The target is a YgjP-like metallopeptidase domain-containing protein from Pseudoalteromonas. Its site combines helices, short stretches of strand and loops, and the binder is a 124-residue nanobody with three recognition loops, CDR1 to CDR3. All structures and outcomes here are computed predictions, not measurements.

Target sequence: MEFNYQLKLSKRRKTVAIKVHPSGVSVYAPQNICKTWLNDWVKSKQKWVLKKQNSVNEAPSDTLWSSKKIMVFGHKYDLVYGASKSEIDHDNHLVYLTSDWREHQATAILEVKQLFTEGLSEYLHFTLPKYKSLMQSDYKLLKVRFYKRRWGSLSSNGTLAFNCALLGTPKWVINYVIVHELAHYHVMAHNTAFWSIVSHFDQNYIDAKKYLNGYGRILKDW

Starting nanobody: QVQLVETGGGLVQPGGSLRLSCTASGFTVRNYLMNWVRQAPGKGLEWLSLILPRGGPTSYADSVKGRFTISRDNAKNTLYLQMNSLQPDDTAVYFCARNVPLFERRSGSYYDHWGQGTQVTVSS

Here is the predicted structure of the unmutated complex.
Amino acid sequence: MEFNYQLKLSKRRKTVAIKVHPSGVSVYAPQNICKTWLNDWVKSKQKWVLKKQNSVNEAPSDTLWSSKKIMVFGHKYDLVYGASKSEIDHDNHLVYLTSDWREHQATAILEVKQLFTEGLSEYLHFTLPKYKSLMQSDYKLLKVRFYKRRWGSLSSNGTLAFNCALLGTPKWVINYVIVHELAHYHVMAHNTAFWSIVSHFDQNYIDAKKYLNGYGRILKDW
Amino acid sequence: QVQLVETGGGLVQPGGSLRLSCTASGFTVRNYLMNWVRQAPGKGLEWLSLILPRGGPTSYADSVKGRFTISRDNAKNTLYLQMNSLQPDDTAVYFCARNVPLFERRSGSYYDHWGQGTQVTVSS
Repeated sequence: MEFNYQLKLSKRRKTVAIKVHPSGVSVYAPQNICKTWLNDWVKSKQKWVLKKQNSVNEAPSDTLWSSKKIMVFGHKYDLVYGASKSEIDHDNHLVYLTSDWREHQATAILEVKQLFTEGLSEYLHFTLPKYKSLMQSDYKLLKVRFYKRRWGSLSSNGTLAFNCALLGTPKWVINYVIVHELAHYHVMAHNTAFWSIVSHFDQNYIDAKKYLNGYGRILKDW
Repeated sequence: QVQLVETGGGLVQPGGSLRLSCTASGFTVRNYLMNWVRQAPGKGLEWLSLILPRGGPTSYADSVKGRFTISRDNAKNTLYLQMNSLQPDDTAVYFCARNVPLFERRSGSYYDHWGQGTQVTVSS
């Protein structure tokens, strides 16, 4: 045996099982099990146990890895680790990551940021020209990246920026941020005139602000 | 030289109507976001309405929505404010103001030119 285990016998069990924990390996069996058969069966599972043990010991527990879910366009998608390439599958609600080690949370987070930057940039490329024309606004440079403290901005030098984390929100929330930032072309201060422009082009902006307040907790995990 | 001149103010009874005019020179009204603002006695400036360039949408403060209408006549280079159902609380000096777009700003001010204003008095 190339691994140690705790044997747990029960009068009520009818089957054998192996559980691999961070603290060790447990083998569950009926009390009257043939011990020779059990030893052979456990030995036959040795490669599987060692592989499982490495998987459990390599990945520390944390919220991103342990949730197995991530939001994309306001829907829960499943995280799939160890893929051949990273990508978002919108048809099946899956997010593939090449990272598969729970020990490397920072690497997985960077991979998600890159996927979200690409996905949001694609959505903005398709969507921004419509709002730019409708609102008679302009900008000089589009920038999509992760920001800790904001969802977007439009600077005086014409840089229009969006937080890549916005890809996690519904399209109507993303569209609110577009309207909000393009309104800064006309009115920089958040005064009554500013909000009148925003409300004209996004009549539900109050709900979008509320959504973003609830969603904002992910910035602390990123 | 940029200049804005407001006219059309006066004394009116409650429930009455007035139409204010703002005639521009030195620039084309059509190309700018234009505003109406007012200042009641002893109060700060209150934004009332805007119109976006080139026949774009209009917006209104809640205090005047449904009663006031902003418009412009490009041929006369003139901005208008139609004011209906006037009440004593509408008593103020009314100004038109030009916005500075993001890329033309030099001082951080949102309004770079103002008229001298026209007095509206609503009194029974």

Numbering runs sequentially along each chain, not by an antibody scheme, and every residue from 135 upward is the target's. Each round swaps nanobody residues in the incumbent, the best design so far.

## Round 1: Phe103Arg

Phe103 in CDR3 lies against target Asp138, Tyr139, Lys140, Gly158 and Tyr185. The Phe103Arg variant is predicted to bind far more weakly than the incumbent. It has no reliable bound position, so one can only infer that a flexible, charged side chain is a poor substitute for a flat ring here.

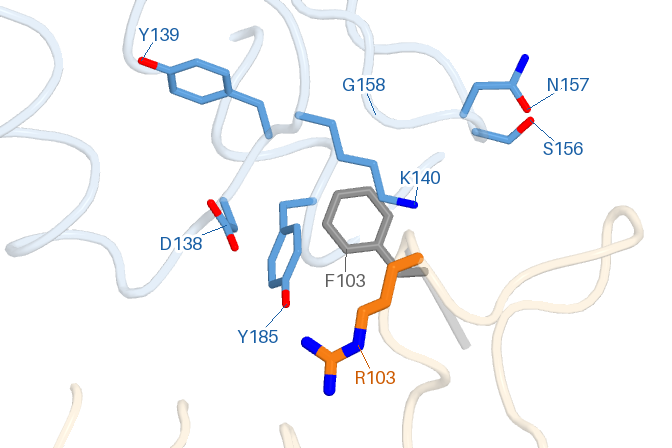
Phe103Arg, with the old side chain gray, the new one orange and target residues, including Tyr139, Lys140 and Tyr185, blue. Dashes in these pictures mark polar contacts in a single prediction; the text follows the consensus of the predictions, so the two can differ.

## Round 2: Tyr110Asp

Tyr110 in CDR3 rests on target Val187. Under Tyr110Asp, the interface is expected to become stronger, and the swap is carried forward.

Asp110 touches Val187 and Met188 and hydrogen-bonds to the backbone of Met188 and Ala189. Binder Arg105 gains a bond to the Tyr185 backbone, while Leu102 leaves Ser155. A short carboxylate readily accepts hydrogen bonds from backbone amides, which probably explains its fit to this loop.

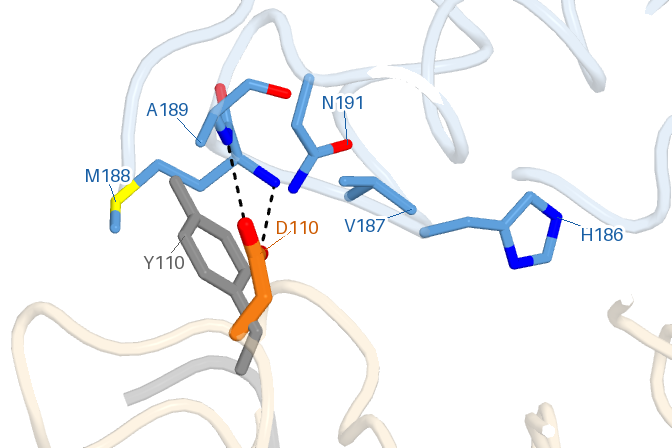
Tyr110Asp beside target Val187, Met188 and Ala189.

## Round 3: Pro53Glu, Gly55Ser, Gly108Asn, Tyr111Trp

In CDR2, the Pro53 backbone hydrogen-bonds to target Gln136, and in CDR3, Gly108 grazes Met188. Gly55 and Tyr111 have no steady partners. The computed verdict on these swaps is reduced binding, so the incumbent stays.

Glu53 keeps the backbone bond and Ser55 adds a bond to Gln136, while Asn108 and Trp111 make no lasting contact. Binder Leu50 loses Ala193, and Arg105 loses its Tyr185 bond. These losses may outweigh the gain, but no single swap can be blamed.

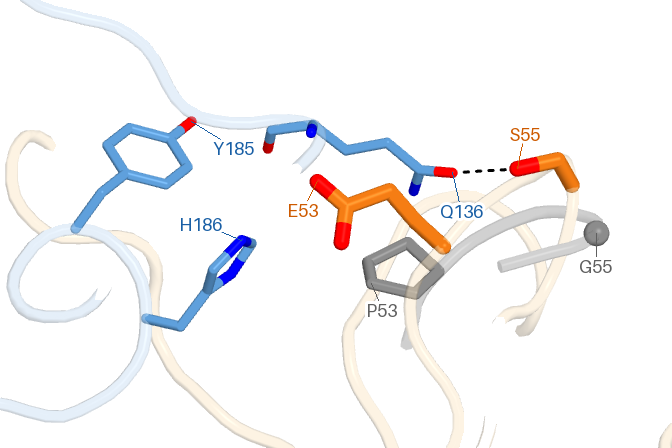
Pro53Glu and Gly55Ser with target Gln136, Tyr185 and His186.

## Round 4: Arg105Tyr

Arg105 in CDR3 hydrogen-bonds to the backbone of target His184, Tyr185 and His186 and leans on Met188. The modelled interface after Arg105Tyr is plausibly much less stable. No dependable pose emerges. Arginine can donate to several carbonyls at a helix end, an arrangement that tyrosine's single hydroxyl is unlikely to reproduce.

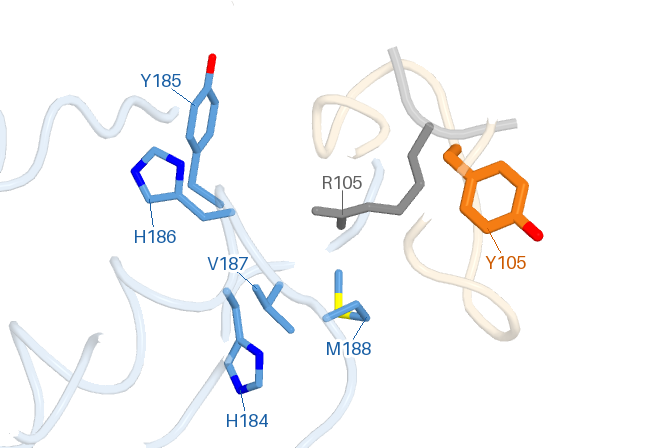
Arg105Tyr alongside target His184, Tyr185, His186 and Met188.

## Round 5: Tyr32Ser, Arg54Phe, Gly55Thr, Asp110Ser

Tyr32 in CDR1 and Gly55 in CDR2 make no steady contact, Arg54 brushes target Gln136, and Asp110 holds the loop from Val187 to Ala189. On this prediction, the four swaps would make binding far weaker.

Phe54 settles against Gln136, but Ser32, Thr55 and Ser110 find no consistent partner. Losing the aspartate's hydrogen bonds is a likely cause, although this round does not isolate it.

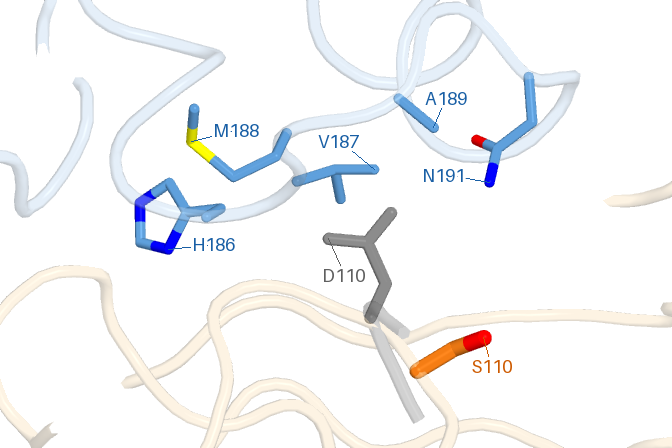
Asp110Ser near target Val187, Met188 and Ala189.

## Round 6: Leu102Tyr

Leu102 in CDR3 fits among target Leu154, Ser156 and Tyr185, and its backbone hydrogen-bonds to that of Tyr185. According to the structural model, Leu102Tyr decreases binding.

Tyr102 still touches Leu154 and Tyr185 and bonds to the Ser155 backbone, but the backbone pairing is gone. Binder Pro101 also loses Tyr185, and Phe103 loses Asp138 and Tyr139. The larger ring seems to displace its neighbours in the loop.

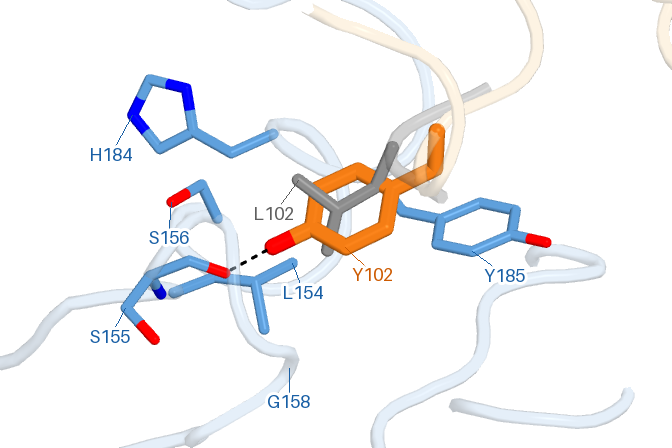
Leu102Tyr among target Leu154, Ser155, Ser156 and Tyr185.

## Round 7: Ser59Arg

Ser59 in CDR2 touches target Ser196, hydrogen-bonding to its backbone and side chain. The Ser59Arg variant's predicted binding is stronger than the incumbent's, and it takes over.

Arg59 keeps the backbone bond and the packing at Ser196, bonds to Ser199 and lies against His200. Its longer reach along the helix probably outweighs the loss of the Ser196 side-chain bond and of binder Leu52's contact with His186.

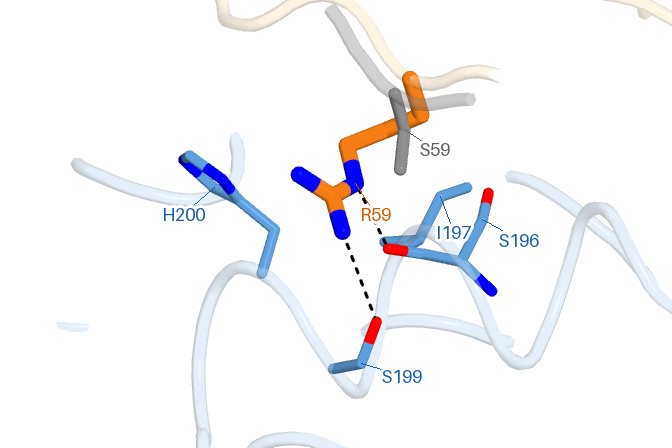
Ser59Arg with target Ser196, Ser199 and His200.

## Round 8: Pro53Met, Pro57Val, Arg105Glu, Asp110Arg

In CDR2, Pro53 meets target Gln136, and Pro57 meets His200 and Phe201. In CDR3, Arg105 and Asp110 both bond to target backbone. Under these swaps, the modelled interface becomes far weaker.

The nanobody cannot be placed with confidence. The two charge reversals are natural suspects because they exchange hydrogen-bond donors and acceptors, but their effects cannot be separated from those of the proline swaps.

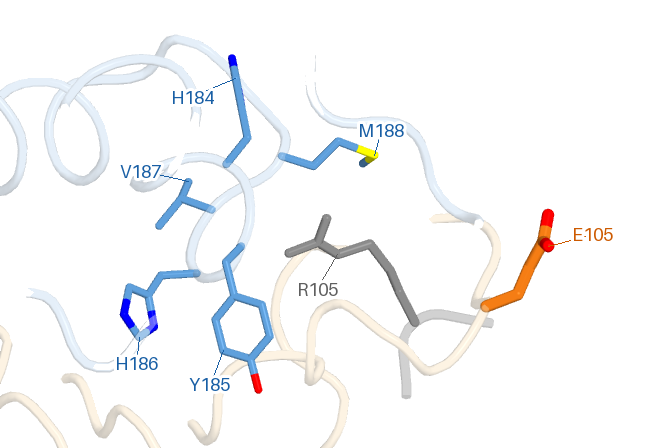
Arg105Glu, laid onto the earlier design's pose, beside target His184, Tyr185 and Met188.

## Round 9: Arg54His

Arg54 in CDR2 hydrogen-bonds to target Gln136 in the current incumbent. The predicted verdict on Arg54His is essentially unchanged binding, and arginine stays. His54 only skims Gln136, which suggests that the lost bond contributes little.

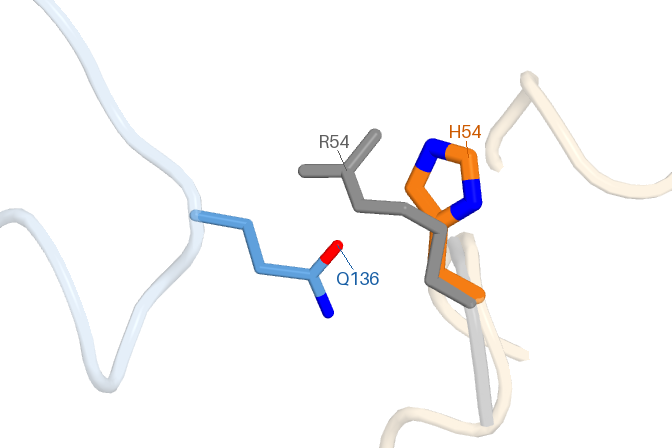
Arg54His next to target Gln136.

## Round 10: Arg105Tyr

This swap returns with Arg59 now in place. Arg105 bonds to the backbone of target His184 and Tyr185 and touches Met188. After Arg105Tyr, the computed interface is plausibly far less stable. Tyr105 holds no lasting contact, supporting the inference that this position depends on arginine's reach and multiple donors.

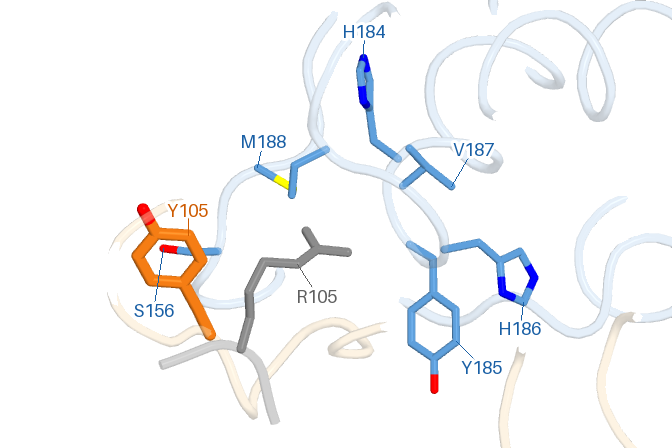
Arg105Tyr with target Ser156 and His184 through Met188.

## Round 11: Phe103Gly

Phe103 in CDR3 spans target Asp138 to Lys140, Gly158 and Tyr185. On this prediction, Phe103Gly would make binding much weaker.

Gly103 merely grazes Ser156. Binder Leu52 regains His186, but Pro101 loses Tyr185, Leu102 its backbone pairing, and Arg59 its Ser199 bond. Since arginine also fares badly here, the ring's shape and nonpolar surface probably matter more than bulk alone.

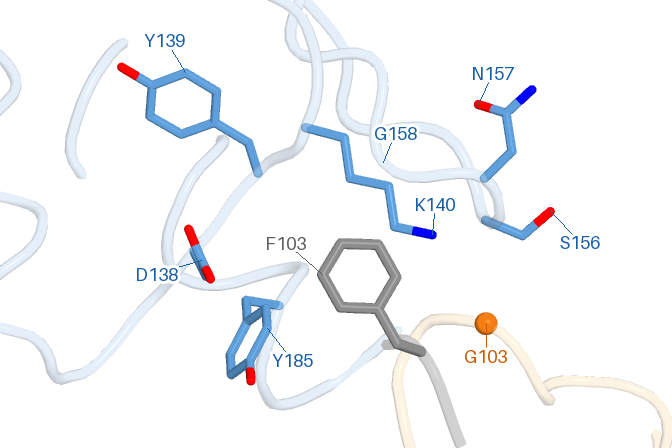
Phe103Gly amid target Asp138, Tyr139, Lys140, Ser156 and Tyr185.

## Round 12: Leu52Gln, Pro53Arg, Pro57Ala, Val100Tyr

In CDR2, Leu52 touches target Ile197 and Phe201, Pro53 engages Gln136, and Pro57 covers His200 and Phe201. Val100 in CDR3 brushes Tyr185 and His186. According to the structural model, these swaps sharply decrease binding.

No trustworthy bound arrangement is found. Poorer nonpolar packing by CDR2 or crowding by Tyr100 could contribute, but the cause remains unresolved.

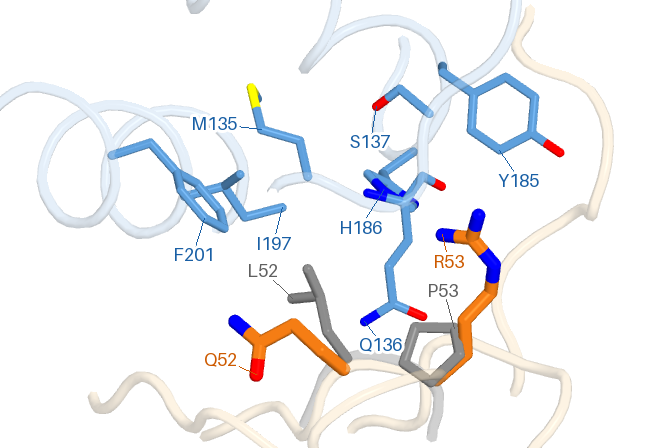
Leu52Gln and Pro53Arg, laid onto the earlier design's pose, near target Gln136, Ile197 and Phe201.

## Round 13: Pro101Met

Pro101 in CDR3 sits against target Tyr185. The Pro101Met variant's computed binding is weaker than the incumbent's. Met101 touches the same residue, so the contacts do not explain the decline. Proline's rigidity may help shape the loop.

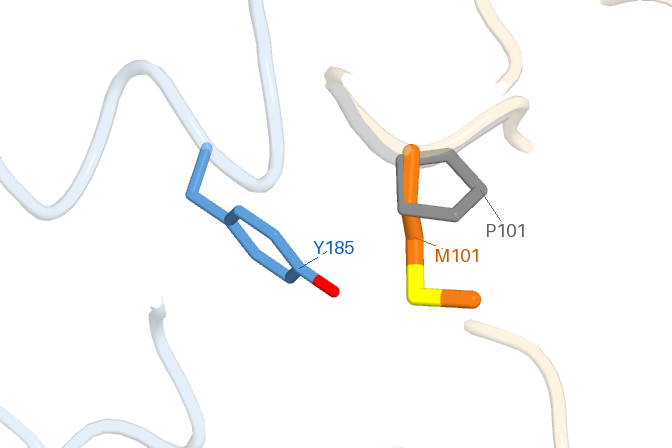
Pro101Met beside target Tyr185.

## Round 14: Leu33Tyr

Leu33 in CDR1 contacts target His186. Under Leu33Tyr, the interface is predicted to become far weaker.

Tyr33 retains His186, reaches Ile197 and bonds to the Met135 backbone, while binder Pro57 loses Phe201. These contacts hardly account for so large a drop, though the bigger ring may crowd the interface.

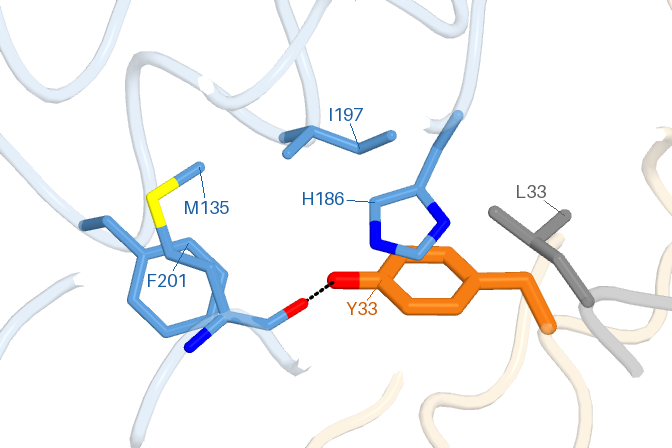
Leu33Tyr among target Met135, His186, Ile197 and Phe201.

## Round 15: Leu52Phe, Pro57Val, Val100Pro, Ser109Asp

In CDR2, Leu52 lies on target Ile197 and Phe201, and Pro57 on His200 and Phe201. In CDR3, Val100 skims Tyr185 and His186, and Ser109 skims Met188. The modelled verdict is improved binding, and all four swaps are carried forward.

Phe52 keeps leucine's partners and adds Met135 and His186. Val57 retains only His200, while Pro100 and Asp109 remain marginal. Binder Asn99 loses its bond to the His186 backbone, and Asp110 leaves Val187. Fuller packing by Phe52 is a plausible explanation, but the credit belongs to the set.

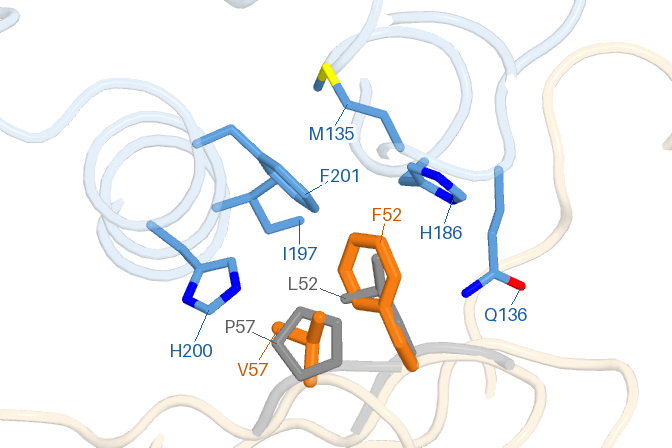
Leu52Phe and Pro57Val with target Met135, His186, Ile197, His200 and Phe201.

## Round 16: Leu33Asn

Leu33 in CDR1 still rests on target His186. After Leu33Asn, the predicted interface is plausibly much less stable, and leucine stays. The variant has no well-defined pose. With both tyrosine and asparagine disfavored, this position appears to need a medium-sized nonpolar side chain.

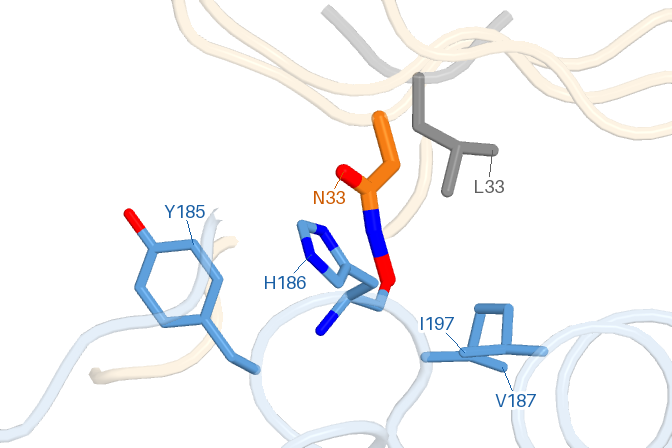
Leu33Asn near target Tyr185, His186, Val187 and Ile197.

## What the predictions favor

The best design overall comes from round 15 and carries Leu52Phe, Pro57Val, Ser59Arg, Val100Pro, Ser109Asp and Tyr110Asp. Its interface is confidently modelled, and its predicted binding is far better than the starting nanobody's.

Final nanobody: QVQLVETGGGLVQPGGSLRLSCTASGFTVRNYLMNWVRQAPGKGLEWLSLIFPRGGVTRYADSVKGRFTISRDNAKNTLYLQMNSLQPDDTAVYFCARNPPLFERRSGDDYDHWGQGTQVTVSS

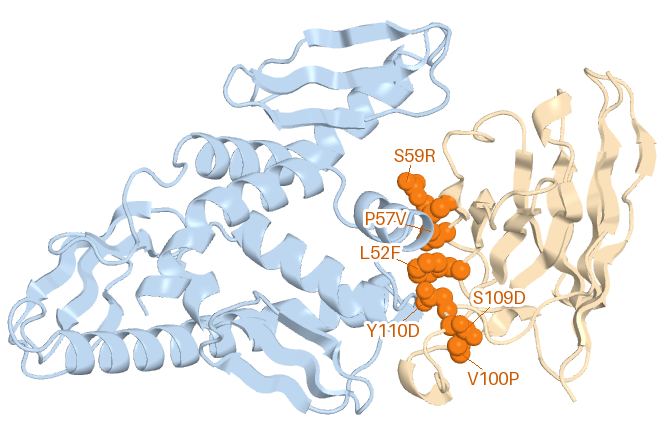
The final complex, with the target pale blue, the binder pale orange and side chains that differ from the start as orange spheres.

The predictions favor a CDR3 fitted closely around target Tyr185, with proline at 101, leucine at 102 and a phenyl ring at 103. Beside these, they favor polar side chains matched to the target's backbone: Arg105 as a donor to His184 and Tyr185, and Asp110 as an acceptor from Met188 and Ala189.

Over target His186 and the helix from Thr192 to Phe201, the preferred surface is largely nonpolar. Leu33 and Phe52 supply it, the latter tested only in combination, along with Leu50 and framework Trp47, which are never varied. Arg59 adds a long hydrogen-bonding side chain along that helix, while position 54 tolerates histidine.

The predictions argue against removing the ring at 103, replacing Arg105 or Pro101, enlarging the leucines at 33 and 102 to tyrosine, or making position 33 small and polar. An added hydrogen bond is no assurance of better predicted binding, especially when it comes at the expense of the packing around it.